# Design review: a minibinder against the sulfur reduction protein DsrE

Target, DsrE from Pseudomonadota: MRRFSTLAAVAALAFAANAAAEQPAGFWTTPTIEGYGKIHYLPNSAYKPDPRQTYKIVFALTQAAKAPDQVNPALDRVARTVNLYVAAGVPLKNLKFVAVASGAATQLVLDDAHYQAAFKTANPNLPLIEKLRKAGVDVAVCAQAVAEHDFQYEWVDKHVTTALSALTTVTTLEHQGYDLMAL

Starting binder, 72 residues: VSSSDAQASWAIFQARQVLKKRRRGGGDDDDAEEDFEDALSTMSPEIAAAARALANGEMSEEDFEFFYLRNQ

This is the structural model for those sequences.
């Protein structure tokens, strides 16, 4: 009887502590794409990238953020991927990343003036797009989606590549050995 | 501009995309509907119902904006 009561109390406290505990200050970092894609790197974890390899990823971004002033979560996960690979020791020059927006993600590429006109707030994604571009990530938009949304091509932020289509971007890059990551 | 005004404009834009796809025909377009349902997931049941009416062409964008701001 006494052994079961003690174990039950310990288990209950452990669950409560785990559920309530926040990570300590400095636990989350953004070492390469600063301010975005927070990570916690674990040196003794499985499935780490090989620092000697080149990694080619095409990210398909198709979902909108839930609010117009929120950074698109899929775009933030592109930043998280950069942060993870570099933290694992892969040099930035060995990351061949393309992030192509289509569908409901298309509006994330609007320049600030046209995003403001449509949604009455500044485009929160533009600082992240600039940082990703500076890190060598090709941030692109499906030209078909731009037209389907009744946007003008001149409204696309200058740091964004206009791709013929998200469809052809994915298949063209897969033929070049890119892995598809749908976000 | 308030975050409520921005959120109303965001919802209107998503509903507009659904309405355009429905008027073009082509039956079930899950891409447009999936995108719209994601936007609805952040709304109260009353506002979500109004957004569906907007996407069906049963409510004007102006009437929806007024309804949205009143029912926050």
């Amino acid at each position: 009887m006494r052994r079961f009561s003690t174990l039950a109390a310990v288990a209950a406290l452990a669950f409560a502590a785990n559920a309530a505990a926040e990570q300590p200050a400095g636990f989350w970092t953004t070492p390469t794409i600063e301010g975005y894609g927070k990570i916690h790197y674990l040196p003794n974890s499985a499935y780490k990238p090989d620092p000697r390899q080149t990694y080619k990823i095409v990210f398909a971004l198709t979902q909108a953020a839930k609010a117009p002033d929120q950074v698109n979560p899929a775009l933030d996960r592109v930043a998280r991927t950069v942060n993870l690979y570099v933290a694992a020791g892969v040099p930035l020059k060995n990351l061949k990343f393309v992030a192509v927006a289509s569908g409901a993600a298309t509006q994330l590429v609007l320049d600030d003036a046209h995003y403001q006109a449509a949604f009455k707030t500044a485009n929160p994604n533009l600082p992240l797009i600039e940082k990703l571009r500076k890190a060598g990530v090709d941030v692109a938009v499906c030209a078909q989606a731009v037209a389907e949304h009744d946007f003008q091509y001149e409204w696309v932020d200058k740091h964004v590549t206009t791709a013929l289509s998200a469809l052809t971007t994915v298949t063209t890059l897969e033929h070049q050995g890119y892995d598809l990551m749908a976000l | 501009v308030s975050s409520s005004d921005a959120q109303a404009s965001w919802a209107i834009f998503q509903a507009r995309q659904v309405l355009k796809k429905r008027r073009r025909g082509g039956g079930d377009d899950d891409d447009a509907e999936e995108d719209f349902e994601d936007a609805l997931s952040t709304m109260s049941p009353e506002i979500a119902a109004a957004a569906r009416a907007l996407a069906n062409g049963e409510m004007s964008e102006e009437d929806f904006e007024f309804f949205y701001l009143r029912n926050q």

The site combines target loops with helical side chains, several of them aromatic. On binder helix 1, W10 and F13 lie against target F119 and its neighbours, while K20 reaches the target's acidic E148 and D150. Binder helix 2 and the following loop face target A104 and K66.

Nothing here has been measured: all structures and effects on binding are computed predictions. Each mutant is made from and compared with the parent, the best design at that point.

## Helix 1 and the adjoining face of helix 2

The first mutant combines S9P and K20A. Binder S9 rests on target F119, while K20 hydrogen-bonds to the backbone of target E148 and forms a salt bridge with D150. The binder bearing both is predicted to stick far worse than the parent. No reliable bound arrangement emerges. Proline lacks a backbone NH and may disrupt helix 1, but its effect cannot be separated from the loss of the lysine.

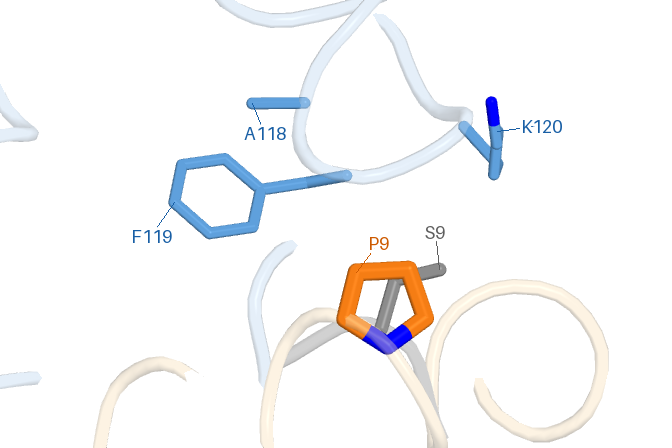
S9P beside target A118, F119 and K120, with the old side chain gray, the new one orange and target residues blue. Each close-up shows one of several predicted models, with close polar atoms joined by dashes; only those that persist from model to model count as bonds in the text.

A32Y replaces a helix 2 alanine that has no lasting contact with the target. After this mutation, the binder is predicted to gain affinity. The tyrosine lies against target G103, A104 and H149 and hydrogen-bonds to H149 and the G103 backbone, so it probably fills vacant space while finding partners for its hydroxyl. This mutant becomes the parent.

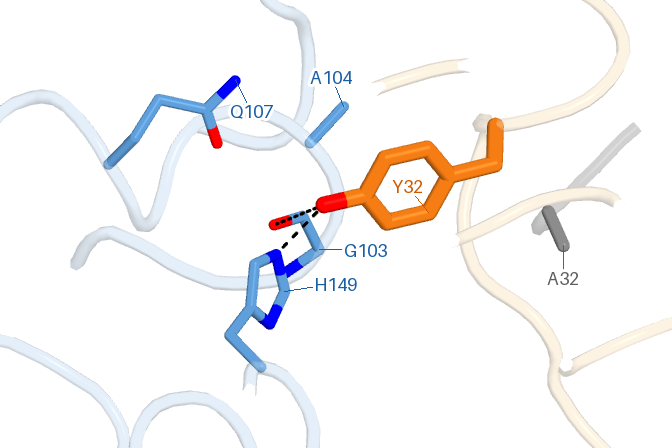
A32Y with target G103, A104, Q107 and H149.

W10Q removes the binder ring that touches target A67, P68, Q107, Y115 and F119, at a position that also hydrogen-bonds to the A65 backbone. The predicted effect on binding is strongly negative, and the mutant cannot be placed with confidence. Glutamine can donate a hydrogen bond, but presumably cannot replace the broad, flat surface of an indole.

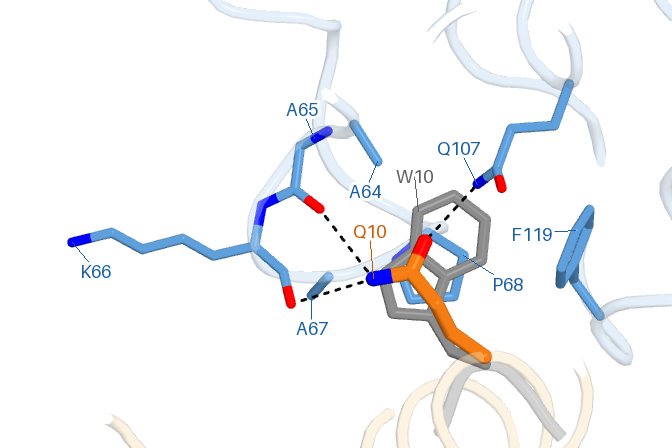
W10Q among target A64 to P68, Q107 and F119.

D31Q alters a helix 2 aspartate that hydrogen-bonds to target T62 and leans on Q63. The modelled interface is plausibly less stable afterwards. Q31 touches both residues without the hydrogen bond, and binder Q7 and W10 lose contact with target A67 and Y115, respectively. The cost may come from these shifts together rather than from that bond alone.

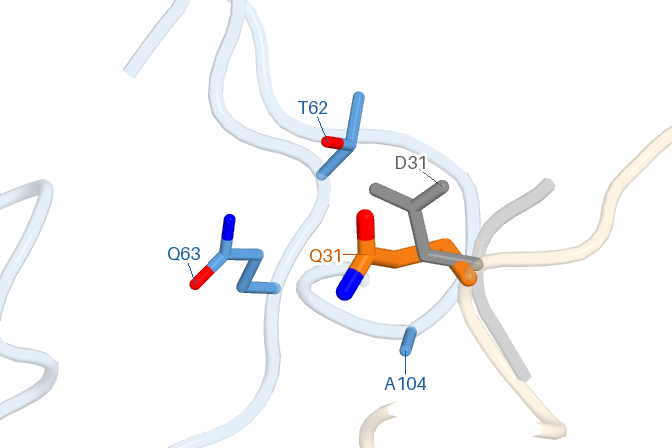
D31Q near target T62, Q63 and A104.

W10K, F13I and D31L come together. In the parent, W10 sits between target P68 and F119, F13 contacts target Q107, F119, H149 and F151, and D31 bonds to target T62. Set against the parent, this mutant's predicted binding is judged far worse. No dependable complex results. Losing both rings and putting a charge in a largely nonpolar spot is a likely cause, though no mutation is isolated.

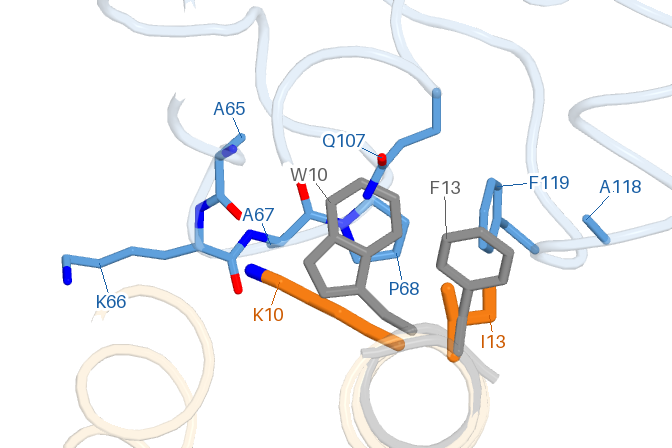
W10K and F13I, laid onto the parent's pose, with target A65 to P68, Q107, A118 and F119.

D30V changes a helix 2 residue that touches target G103. One would expect this mutant to bind about as tightly as the parent. V30 makes no persistent contact, which suggests that the aspartate's contact contributes little. The parent keeps D30.

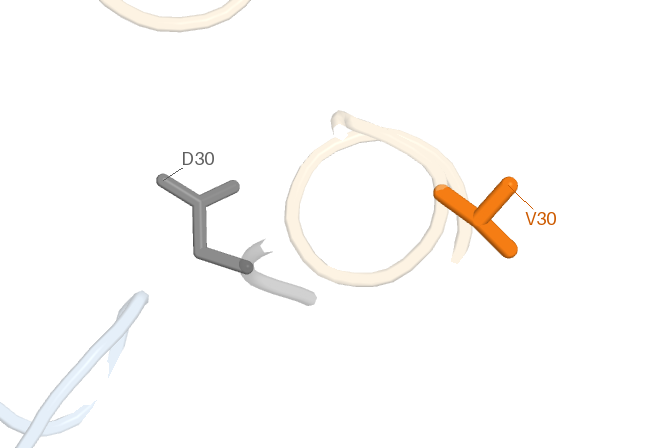
D30V, with the old binder laid onto the new pose and no target residue close enough to draw.

The next mutant carries F13G, K20Q and D35V. Binder F13 lies among the target's aromatic side chains, K20 engages target E148 and D150, and D35 touches target Q63, A64 and A104, bonding to the A64 backbone. After these mutations, the binder is expected to show a large loss in affinity. Its placement is uncertain. Glycine both removes the ring and favors helices poorly, although the other mutations may share the blame.

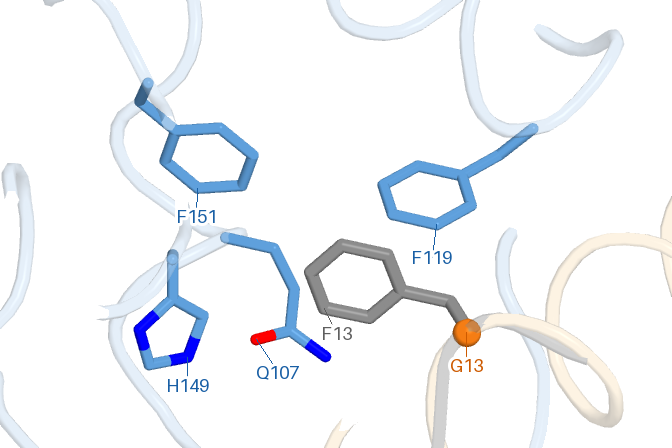
F13G, laid onto the parent's pose, with target Q107, F119, H149 and F151.

A6S, S9E and Y32A span both helices. Binder A6 touches target K120 and T121, S9 touches target F119, and Y32 lies against target G103, A104 and H149. The computed effect on binding is negative. S6 hydrogen-bonds to the target backbone at F119 and K120, and E9 meets K120, but A32 falls short of the target. Undoing the earlier tyrosine gain plausibly accounts for some of the loss.

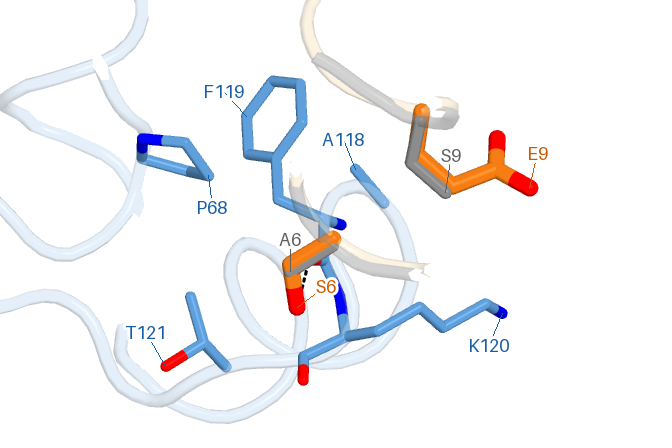
A6S and S9E beside target P68 and A118 to T121.

## The target's Q63 to K66 loop and the H149 edge

D35S and T42D replace the binder aspartate beside target Q63, A64 and A104 and a loop threonine with no stable contact in this parent. The predicted effect on binding is positive. S35 keeps the hydrogen bond to the target A64 backbone, and D42 forms a salt bridge with target K66. Binder W10 also gains a bond to the K66 backbone, and binder E34 one to target Q63. Moving a negative charge toward a lysine may explain the gain, though neither mutation is tested alone. Both are carried forward.

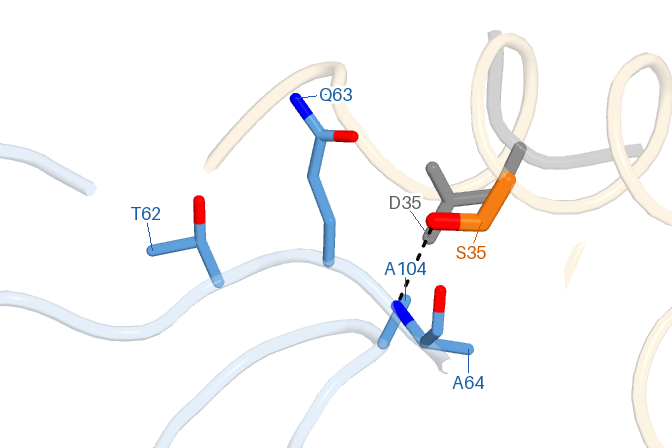
D35S with target T62, Q63, A64 and A104.

Q17M changes a helix 1 glutamine resting on target H149. The modelled interface is plausibly as stable as before. Methionine touches the same histidine, suggesting that this contact needs no amide. The parent is unchanged.

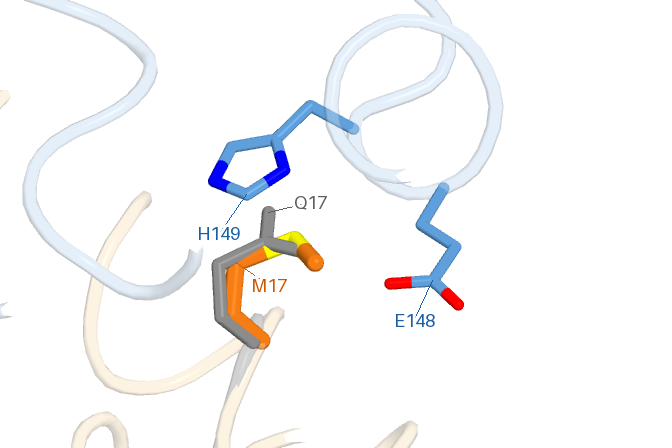
Q17M beside target E148 and H149.

D5E and K20L alter binder D5, which touches target K120, and the lysine that bonds to target E148 and D150. Compared with the parent, the mutant's computed binding is judged about equivalent. E5 only grazes K120, and L20 only grazes D150. The salt bridge seems dispensable here, perhaps because water competes for exposed charges. Neither mutation is kept.

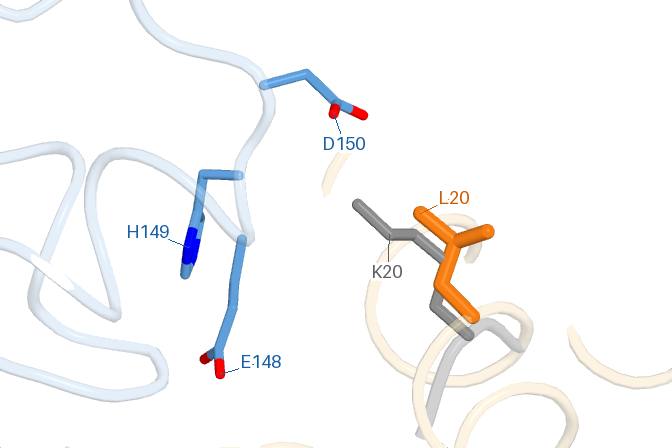
K20L near target E148, H149 and D150.

D38P, A39G and D42N all affect binder residues facing target K66: D38 rests against it, A39 brushes it and D42 pairs with its charge. One would expect this mutant to bind far more weakly than the parent. No trustworthy bound structure is found. Proline followed by glycine may unravel the end of helix 2, and asparagine cannot keep the salt bridge; their shares are unknown.

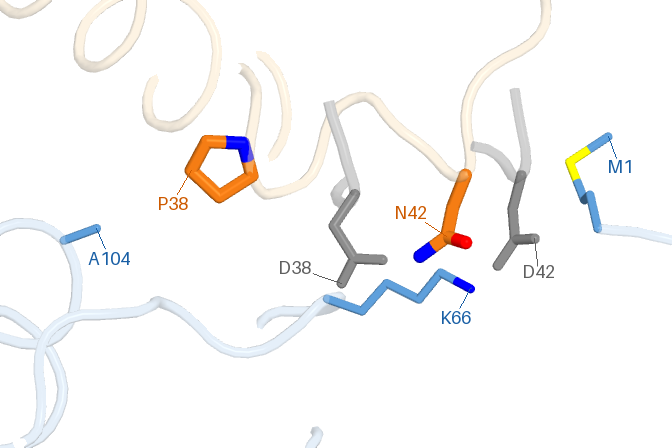
D42N and D38P, laid onto the parent's pose, with target M1, K66 and A104.

D5E is next paired with D31Y. Binder D5 touches target K120, while D31 contacts target T62 and Q63 and hydrogen-bonds to T62. The binder bearing this pair is predicted to stick about as well as the parent, which stays in place. E5 hardly reaches K120, and Y31 lies on T62 without the bond. New contacts elsewhere, including a salt bridge from binder K21 to target E148, may compensate.

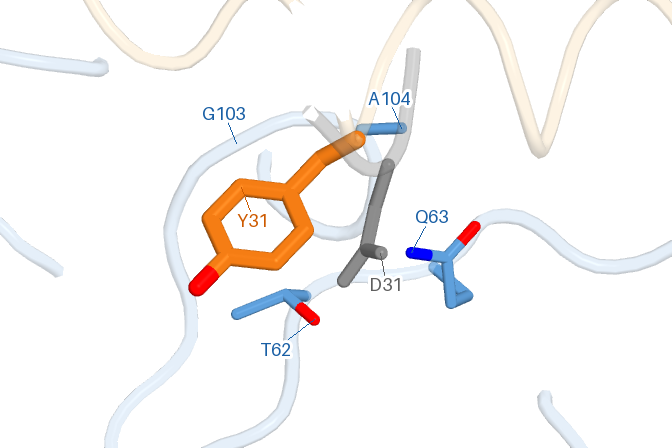
D31Y with target T62, Q63, G103 and A104.

## Both helices across the site

D5E, Q14M and Q17M all lie in helix 1. Binder D5 contacts target K120, Q14 skims target A64 and A65, and Q17 rests on target H149. After these mutations, the binder is predicted to show a gain in affinity. M14 settles against A64, M17 stays on H149, and E5 makes only glancing contact with K120. Binder Q7 gains a hydrogen bond to the target K66 backbone. Since D5E and Q17M appear in earlier neutral mutants, nonpolar packing by M14 is an attractive explanation, but it is never tested alone. All three pass into the parent.

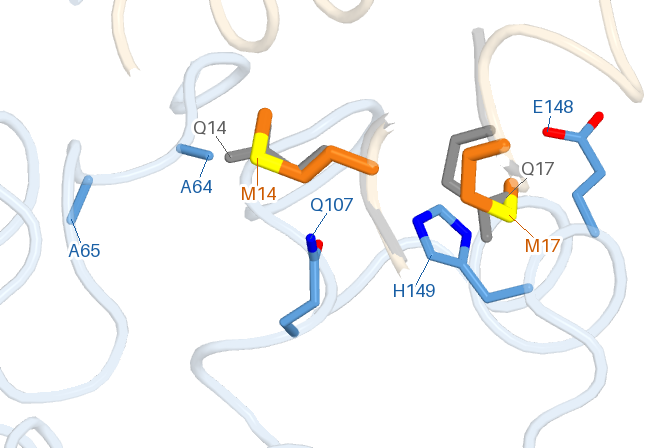
Q17M and Q14M with target A64, A65, Q107, E148 and H149.

F13M, K20H and S35V replace the binder ring among target Q107, F119, H149 and F151, the lysine at target E148 and D150, and the serine bonded to target Q63 and A64. The predicted effect on binding is strongly negative. M13 retains only F119, H20 scarcely reaches the acidic pair, and V35 touches target Q63 and A104 without hydrogen bonds. Given the earlier tolerance of K20L, the lost ring and serine bonds are the likelier causes.

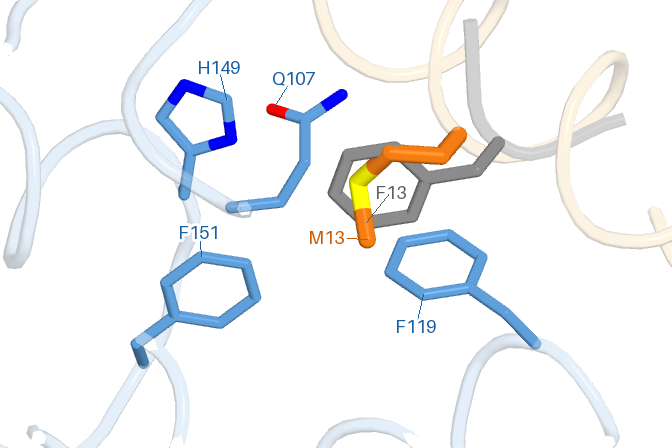
F13M among target Q107, F119, H149 and F151.

A6L, K20Y and Y32F come next. Binder A6 sits against target K120 and T121, K20 bonds to target E148 and D150, and Y32 now hydrogen-bonds to target Q107 and H149. The modelled interface is plausibly far less stable. L6 additionally reaches target P68 and D69, Y20 makes little contact, and F32 keeps its packing but loses the hydroxyl's bonds. Binder M14 and S35 also stop packing against target A64. The missing hydroxyl or a wedging effect of the leucine could be responsible, but neither is isolated.

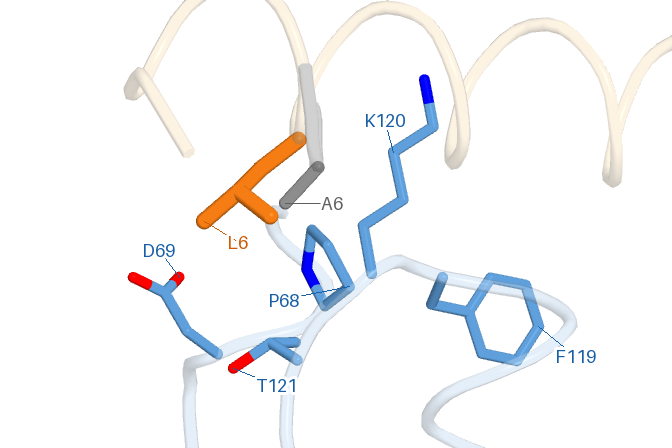
A6L beside target P68, D69, F119, K120 and T121.

D31G and D38I replace helix 2 aspartates that touch target T62 and K66, respectively. One would expect this mutant to bind about as tightly as the parent. G31 has only faint contact with target T62, Q63 and A104, while I38 still lies against K66, so neither charge appears essential here. The parent is retained.

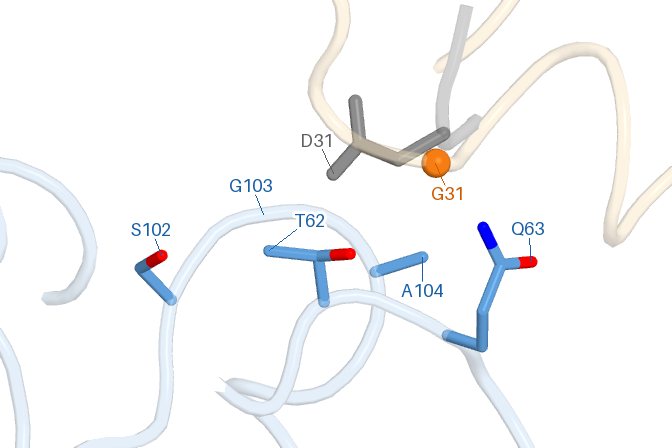
D31G near target T62, Q63 and S102 to A104.

## The interface as a whole

The best design is the D5E, Q14M and Q17M mutant, which inherits A32Y, D35S and T42D. It is predicted to bind far better than the starting binder, and its interface is modelled with confidence.

Its sequence: VSSSEAQASWAIFMARMVLKKRRRGGGDDDDYEESFEDALSDMSPEIAAAARALANGEMSEEDFEFFYLRNQ

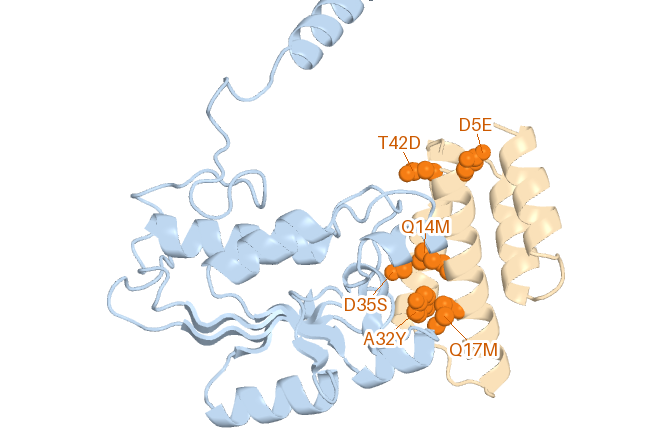
The whole final complex, with the target pale blue, the binder pale orange and side chains that differ from the start as orange spheres.

The predictions favor a binder built around aromatic residues. W10 lies between the target's A65 to P68 loop and F119, F13 covers target F119, H149 and F151, and Y32 packs against target G103 and A104 while bonding to Q107 and H149. Single mutations support W10 and Y32, whereas the case for F13 rests on combined mutants.

Around this core, and also on combined evidence, they favor a small hydrogen-bonding residue at binder position 35, an acid at 42 facing target K66, and methionine at 14 against target A64. Binder position 17 accepts glutamine or methionine, and 5, 30 and 38 tolerate some change. Position 20 accepts leucine in one mutant, while 31 gives mixed results that its contacts do not fully explain.

The predictions argue against removing the rings at binder positions 10, 13 and 32. They also suggest caution with valine at 35, a bulky residue at 6, loss of the Y32 hydroxyl and proline in either interface helix, each of which appears only in combined mutants predicted to bind far worse.